# Mutations of a minibinder against a DUF6292 domain-containing protein

A tyrosine on a β-strand marked the binding site of the target, a DUF6292 domain-containing protein from Pseudonocardiaceae. The site also held small side chains and a scattering of acidic ones, and a 63-residue minibinder lay against it through its first helix. All structures and binding outcomes here were predicted by computation, and none was measured.

Target sequence: MELEQHEPTARGLRRYVRLVREAMGLSGDSSCVQLEPPVNAYLALEGRLSSFPALDVALTWDEENGWALAVEARCCDELLVLSYLDTDVLPPPRSVALFATSMLEGHVSRHPDPPRFRTAGSPDELPRLLAGYA

Starting binder sequence: PSQRFRLLRRQLRNVIRVFLAKLRKASPEDRERIIEKGLRDYREAIERYLNGDDEEFEVDYSN

Predicted complex (target, then binder):
Amino acid sequence: MELEQHEPTARGLRRYVRLVREAMGLSGDSSCVQLEPPVNAYLALEGRLSSFPALDVALTWDEENGWALAVEARCCDELLVLSYLDTDVLPPPRSVALFATSMLEGHVSRHPDPPRFRTAGSPDELPRLLAGYA
Amino acid sequence: PSQRFRLLRRQLRNVIRVFLAKLRKASPEDRERIIEKGLRDYREAIERYLNGDDEEFEVDYSN
């Protein structure tokens, strides 16, 4: 998805991620958006998982696979995805927050297979849905 | 590590991934432009971090 040429879509993604961040009660320096394809976002969470108490926890989003909860691996500083929110590439912000808080509260269910909702170049509804958040 | 540093790490990884993917597929006439953008994006991420190193700041992507 080429966002730099579609300003309402890019503005929409930024606002959508902000709404998710706000639903999690997190400060503005906890998230970022990367607009070069494949488009993605990152949200640093403050909690820890009891199964991985030494690892930082994050939410990630990308235009192909949607939201995931992950831990930051120590050996290579990469994200290890524990579970995808596999219902929708662009769920409501509060649904993302519920997913994340449920996992942080210990209701962890491992769904590490990426849902593959779309490919980054596919013409579909995602740009219009994001523009609706602008 | 601080949340600001975690964001910097993520941003730098994204810049590198995009840069290398574009270079792998680039024609010779596009290589210089892609290199310059990658270096600019990398420098900007670091400068933003250093300029706000002692202060919490909001990264507002919705404006």
């Amino acid at each position: 998805m080429e966002l730099e040429q579609h300003e309402p879509t890019a503005r929409g993604l930024r606002r959508y991620v902000r709404l998710v961040r706000e639903a999690m009660g997190l400060s503005g320096d906890s998230s970022c958006v990367q607009l070069e394809p494949p488009v993605n976002a990152y949200l640093a969470l403050e909690g820890r998982l009891s199964s991985f108490p030494a690892l930082d926890v994050a939410l990630t989003w990308d235009e192909e696979n949607g939201w995931a909860l992950a831990v930051e691996a120590r050996c290579c500083d990469e994200l290890l995805v524990l579970s995808y929110l596999d219902t929708d590439v662009l769920p409501p912000p509060r649904s993302v927050a519920l997913f994340a808080t449920s996992m942080l509260e210990g209701h962890v269910s491992r769904h590490p297979d990426p849902p593959r909702f779309r490919t980054a170049g596919s013409p579909d509804e995602l740009p219009r849905l994001l523009a609706g958040y602008a | 590590p601080s949340q600001r540093f975690r964001l910097l790490r993520r941003q730098l990884r994204n810049v590198i991934r995009v840069f290398l993917a574009k270079l792998r597929k680039a024609s010779p006439e596009d290589r210089e432009r892609i290199i310059e953008k990658g270096l600019r994006d990398y420098r900007e991420a670091i400068e933003r971090y250093l300029n706000g190193d002692d202060e919490e700041f909001e990264v507002d992507y919705s404006n």

Each variant was made from the running best, initially the starting binder, and all mutations refer to the binder.

## 1. R10Y

Predicted binding improved with R10Y. In the first helix, Arg10 had rested against target Tyr42 and Leu79. The tyrosine kept those partners, added Cys32 and Asn40, and hydrogen-bonded to Asn40. The pose shifted, and binder Asn14 gained a hydrogen bond to target Gln34. A broad ring with a polar tip probably suited these partly polar strands. R10Y was carried forward.

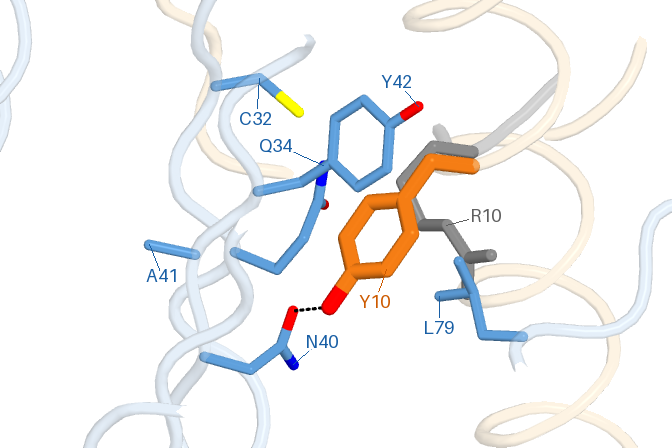
R10Y, with the old side chain in gray, the new one in orange, and target residues including Cys32, Asn40, Tyr42 and Leu79 in blue. These views use one predicted model apiece and draw its polar contacts as dashes; the description keeps to bonds found in a majority of the models.

## 2. Q3R

With Q3R, computed binding held steady versus the running best. Near the start of the helix, Gln3 had hydrogen-bonded to target Ser27, Glu46 and the Ala44 backbone. Arginine formed salt bridges with Asp29 and Glu46 but gave up the backbone bond, perhaps an even trade. It was not kept.

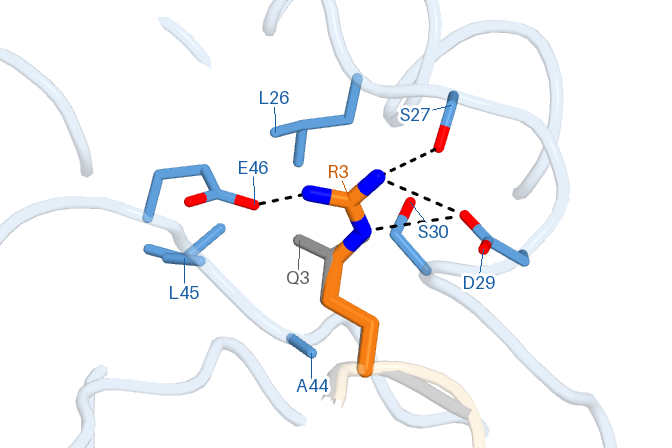
Q3R with target Ser27, Asp29, Ala44 and Glu46.

## 3. E56L

E56L was predicted to leave the binder on par with the running best. Neither side chain at this loop position held a lasting contact with the target. Elsewhere, binder Glu58 met target Val33 while binder Leu7 left target Cys32. The running best stood.

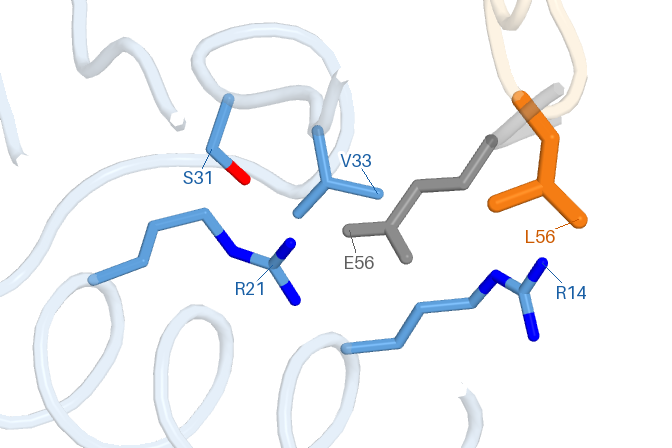
E56L with target Arg14, Arg21, Ser31 and Val33.

## 4. E56D

The computed verdict on E56D was unchanged binding. The shorter acid also made no persistent contact, consistent with a position that contributed little to the interface. Glu56 was retained.

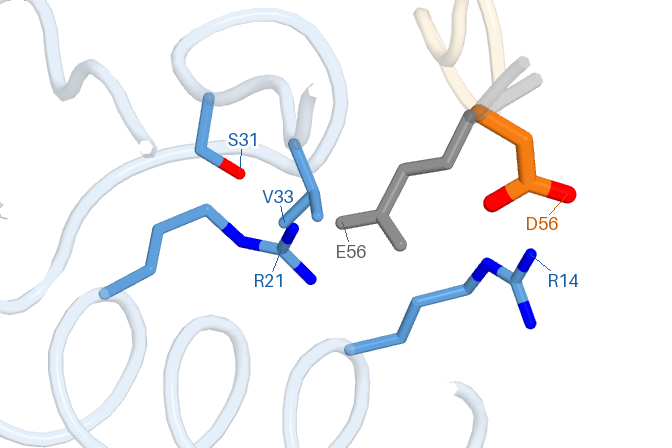
E56D with target Arg14, Arg21, Ser31 and Val33.

## 5. Y61F

Against the running best, the Y61F variant tied on predicted affinity. Binder Tyr61, in a loop, had leaned on target Glu36, whereas phenylalanine found no stable partner. The hydroxyl and that contact apparently mattered little, and the mutation was set aside.

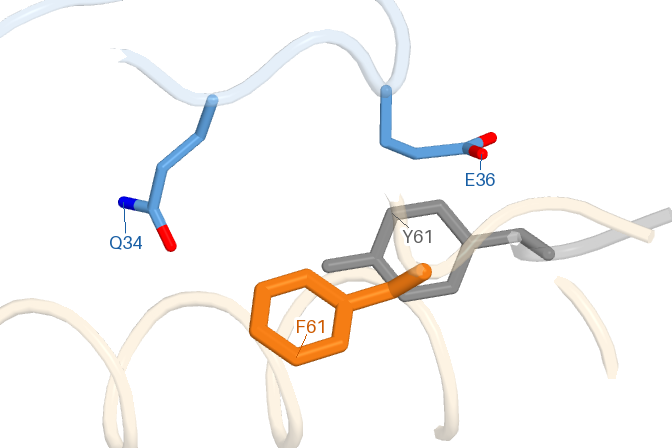
Y61F with target Gln34 and Glu36.

## 6. R17Y

Modelled binding worsened with R17Y. From the first helix, Arg17 had hydrogen-bonded to the backbone of target Glu36 and Pro37, but tyrosine only grazed Pro38. Binder Lys37 gained a salt bridge to target Glu36, while losses included the bond from binder Asn14 to target Gln34. A rigid ring probably could not replace arginine's flexible reach to the loop backbone. Arg17 stayed.

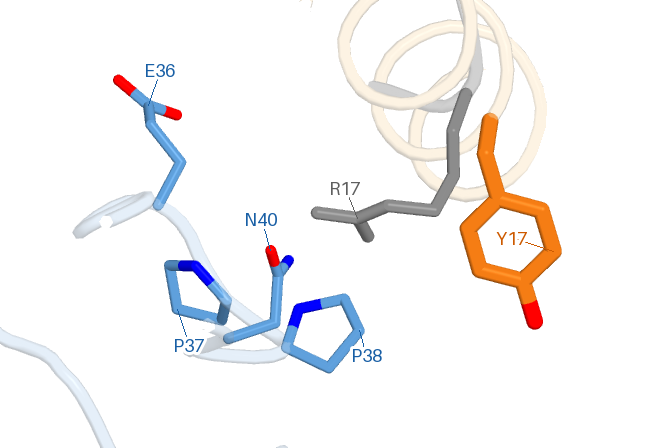
R17Y with target Glu36, Pro37, Pro38 and Asn40.

## 7. Q3Y/F19Y

With Q3Y/F19Y, predicted binding improved over the running best. Tyr3 lay across target Asp29, Ser30, Ala44 and Glu46, keeping glutamine's hydrogen bond to Glu46 but not those to Ser27 and Ala44. Helix position 19 made no lasting target contact before or after. Binder Arg4 and Tyr10 lost touch with target Asp29 and Leu79, respectively. The ring at position 3 may have helped, but neither mutation was tested alone. Both were carried forward.

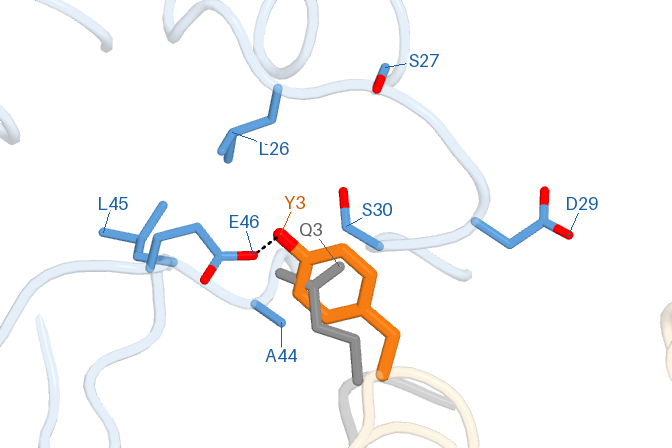
Q3Y with target Asp29, Ser30, Ala44 and Glu46.

## 8. R6L/R13H

R6L/R13H was predicted to make the binder far inferior to the running best. In the helix, Arg6 had contacted target Ala44 and Asp56 and hydrogen-bonded to the backbone of Leu45 and Val57. Leucine, whose side chain cannot donate hydrogen bonds, retained only Asp56. His13 lost arginine's salt bridge to target Glu72 and its contact with Leu79. Removing positive charge from this acidic region probably hurt, although the cost could not be divided between the mutations. Neither was kept.

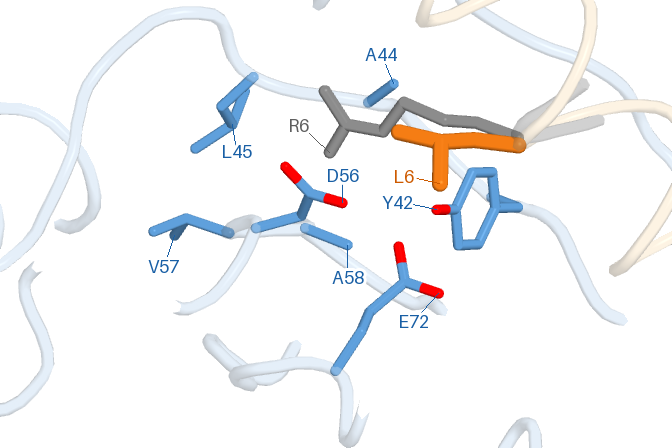
R6L with target Ala44, Leu45, Asp56 and Val57.

## 9. L7R

The computed verdict on L7R was improved binding. In the helix, Leu7 had sat against target Ser31, Cys32 and Tyr42. Arginine kept Cys32 and reached Asp29, where its charge plausibly suited the acidic loop, though no salt bridge appeared there. Binder Arg4 and Tyr10 regained their lost contacts, and binder Lys22 formed a salt bridge with target Glu36. L7R joined the running best.

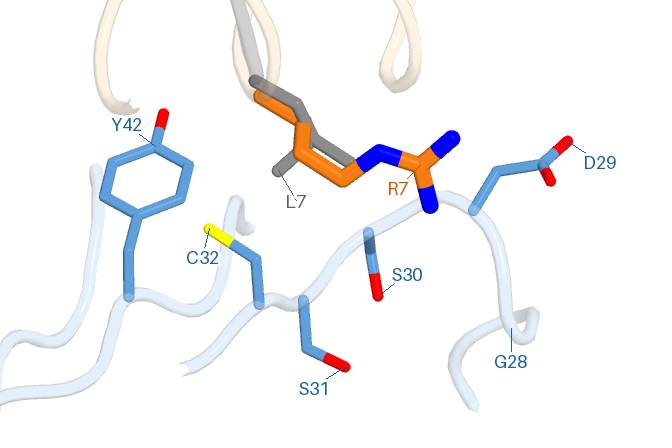
L7R with target Asp29, Ser31, Cys32 and Tyr42.

## 10. R4H/R7I

Against the running best, the R4H/R7I variant lost on predicted affinity. His4 preserved the helix's contact with target Asp29 and added a hydrogen bond to it. Ile7 left Asp29 for the leucine's former partners, and binder Tyr10 gained a bond to the target Asn40 backbone but lost Leu79. Reduced positive charge beside the acidic loop may have outweighed the new bonds. The pair was dropped.

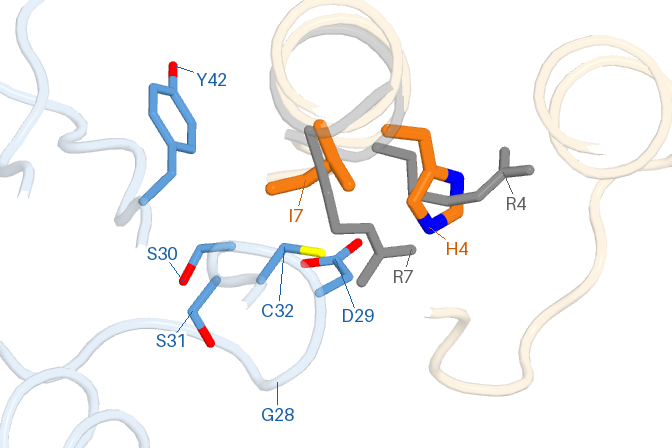
R4H/R7I with target Asp29, Ser31, Cys32 and Tyr42.

## 11. R4S/D60L

Predicted binding worsened sharply with R4S/D60L. Ser4 only brushed target Asp29, on which arginine had rested, and Leu60 in the loop lost aspartate's marginal contact with target Gln5. Lost charge attraction or an exposed leucine might have contributed, but these modest contact changes did not explain so large a decline. Neither mutation was kept.

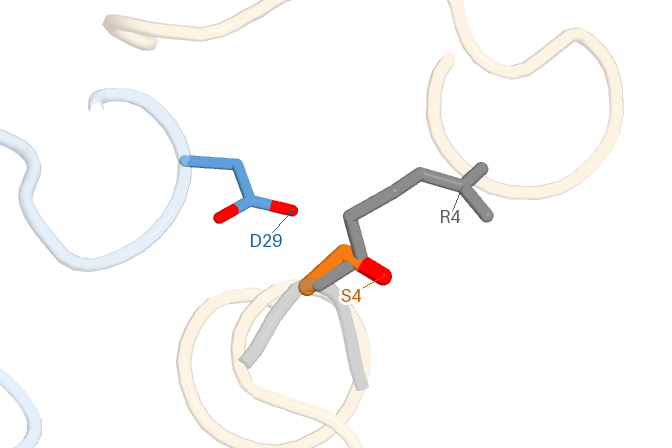
R4S with target Asp29.

## 12. Y3A/Q11I

Y3A/Q11I was predicted to make the binder superior to the running best. Of the tyrosine's target partners, Ala3 kept only Ser30. Farther along the helix, Ile11 settled against target Cys32, which glutamine had scarcely reached. Binder Arg7 gained a hydrogen bond to the target Gly28 backbone, as did binder Asn14 to target Gln34, although binder Arg9 and Arg13 lost salt bridges to target Asp56 and Glu72, respectively.

Isoleucine plausibly suited the nonpolar cysteine, and alanine may have made room for Arg7, but their effects were not separated. Both were carried forward.

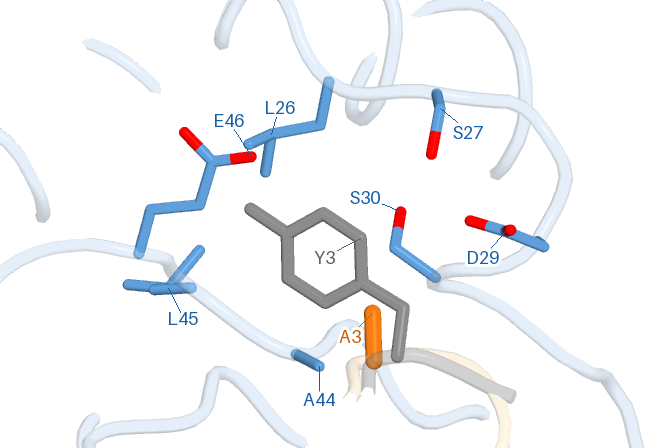
Y3A with target Asp29, Ser30, Ala44 and Glu46.

## 13. R17Q/E58M

With R17Q/E58M, computed binding deteriorated versus the running best. Gln17 lost arginine's light contacts around target Pro37. In the binder loop, Met58 kept target Arg14 and Val33 and added Gln5 and Leu35, but lacked glutamate's salt bridge to Arg14. Binder Asn14 also lost its hydrogen bonds to target Gln34 and Asn40. Wider packing apparently failed to repay the polar losses, and the pair was discarded.

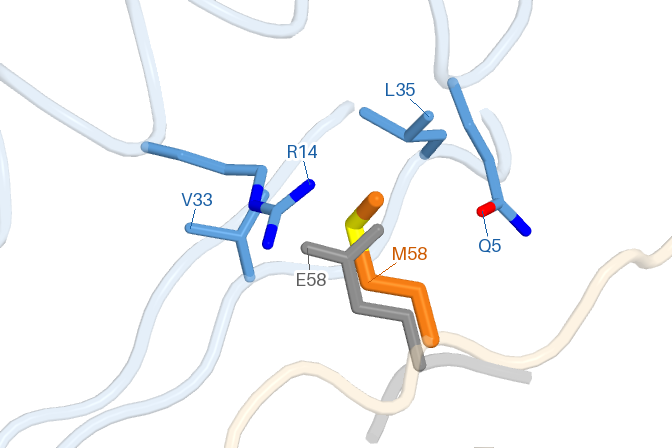
E58M with target Gln5, Arg14, Val33 and Leu35.

## 14. P1N/R6K

The modelled verdict on P1N/R6K was unchanged binding. At the N-terminus, Asn1 hydrogen-bonded to target Asp56, which proline had only skimmed. Lys6 retained the salt bridge to target Asp56 and the bond to the Leu45 backbone, but lost Val57 and Glu72. Binder Arg9 and Arg13 recovered their salt bridges. Lysine seemed to fill much of arginine's role, possibly helped by these gains. The running best stood.

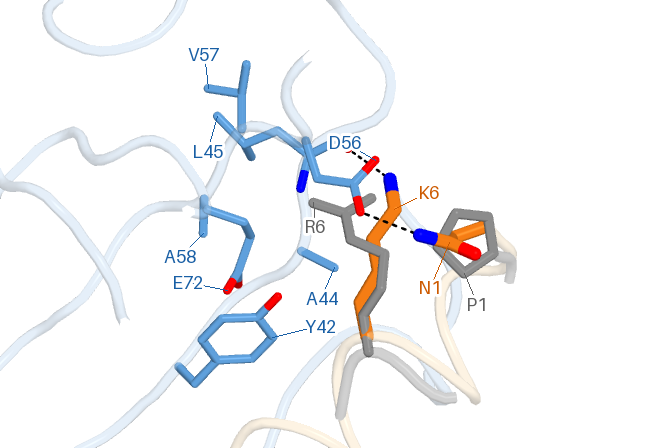
P1N/R6K with target Leu45, Asp56, Val57 and Glu72.

## 15. N63D

Against the running best, the N63D variant tied on predicted affinity. The binder's last residue had no settled target contact in either form, so the added charge probably had little to act on. It was not adopted.

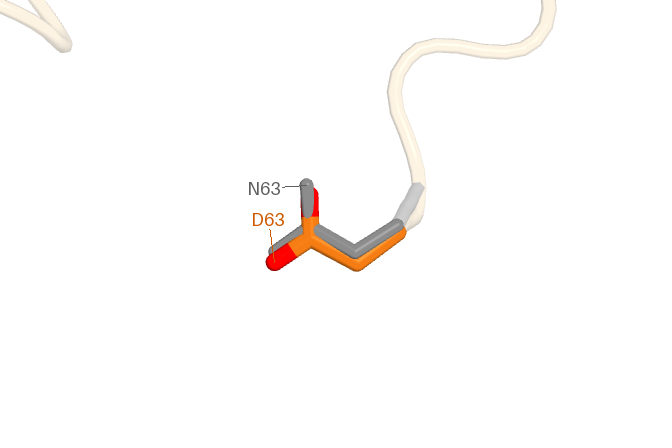
N63D, with no target residue near enough to be drawn.

## 16. R6V

Computed binding worsened greatly with R6V. Valine touched target Tyr42 and Ala44 but forfeited the salt bridges to Asp56 and Glu72 and the backbone bonds to Leu45 and Val57. Binder Arg7 also slipped from target Gly28 and Asp29. Read alongside the leucine and lysine variants, this single mutation suggested that position 6 needed a long, positively charged hydrogen-bond donor. Arg6 stayed.

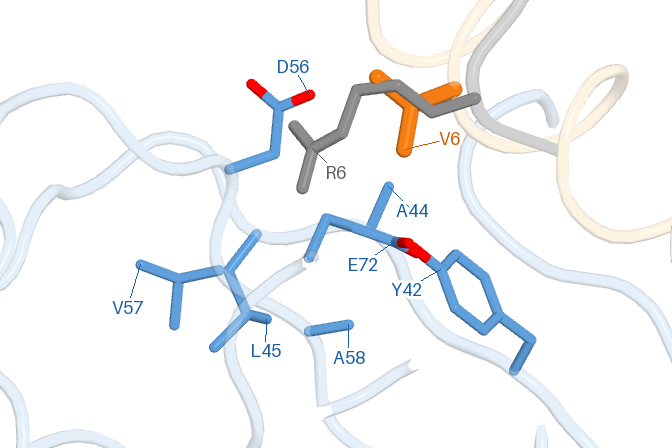
R6V with target Tyr42, Ala44, Asp56 and Glu72.

## 17. R7S/V59L

With R7S/V59L, predicted binding fell far below that of the running best. Ser7 hydrogen-bonded to the target Asp29 backbone but lost arginine's bond to Gly28 and its packing along Asp29, Ser31 and Cys32. In the loop, Leu59 lost valine's faint contact with target Gln5, and neighbouring Glu58 left target Val33. Serine was probably too short to span its site, although the loop mutation may also have hurt. Both were dropped.

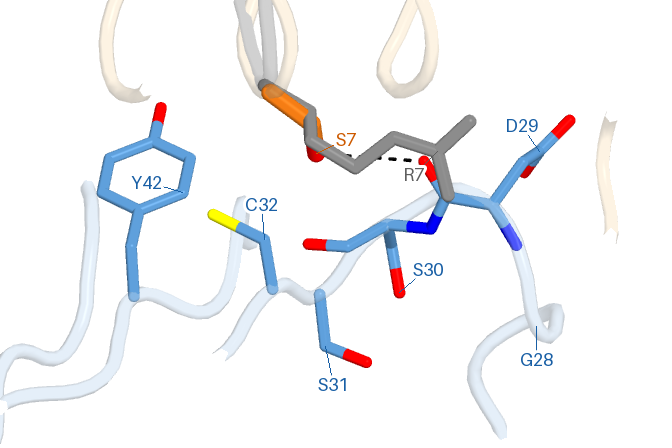
R7S with target Gly28, Asp29, Ser31 and Cys32.

## 18. E58S

E58S was predicted to make the binder inferior to the running best. Serine hydrogen-bonded to target Gln5 and Arg14, replacing glutamate's salt bridge to Arg14 and its packing against Arg14 and Val33. As in the methionine variant, a neutral side chain seemed a poor substitute for the charge pair. Glu58 was retained.

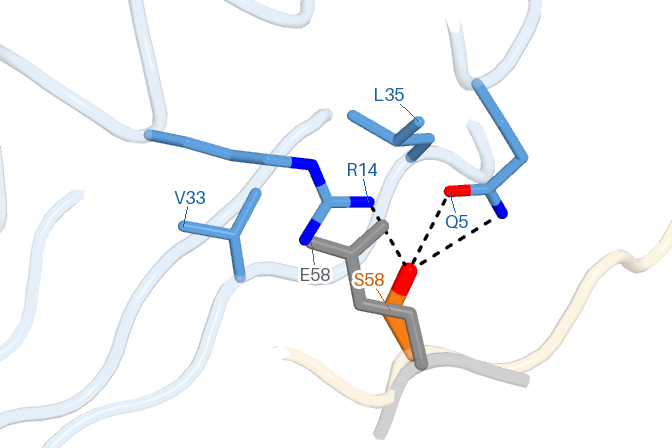
E58S with target Gln5, Arg14 and Val33.

## The final design and the target's preferences

The best design overall was variant 12, which differed from the start by Q3A/L7R/R10Y/Q11I/F19Y. Its predicted binding was far better than the starting binder's, and its interface was modelled with confidence.

Final binder sequence: PSARFRRLRYILRNVIRVYLAKLRKASPEDRERIIEKGLRDYREAIERYLNGDDEEFEVDYSN

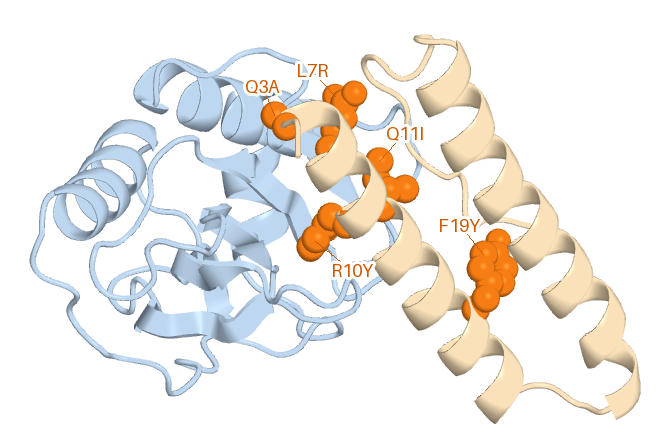
The final complex, with the target in pale blue, the binder in pale orange, and side chains that differ from the start as orange spheres.

The predictions favored a helix that presented positive charge to the target's acidic residues and uncharged bulk to the strands between them. On the binder, this meant a long basic residue at position 6 for target Asp56, Glu72 and nearby backbone, arginine at 7 for the Asp29 loop, and tyrosine at 10 for Cys32, Asn40 and Tyr42. Alanine at 3 and isoleucine at 11 were favored as a pair. Support appeared to come from binder Asn14 and Arg17, possibly Arg4, and from Glu58 opposite target Arg14.

Binder positions 56, 61 and 63 were indifferent to the mutations tried. The predictions disfavored aliphatic residues at 6, tyrosine at 17 and neutral residues at 58, as well as the paired mutations that removed arginine from 4 or 7.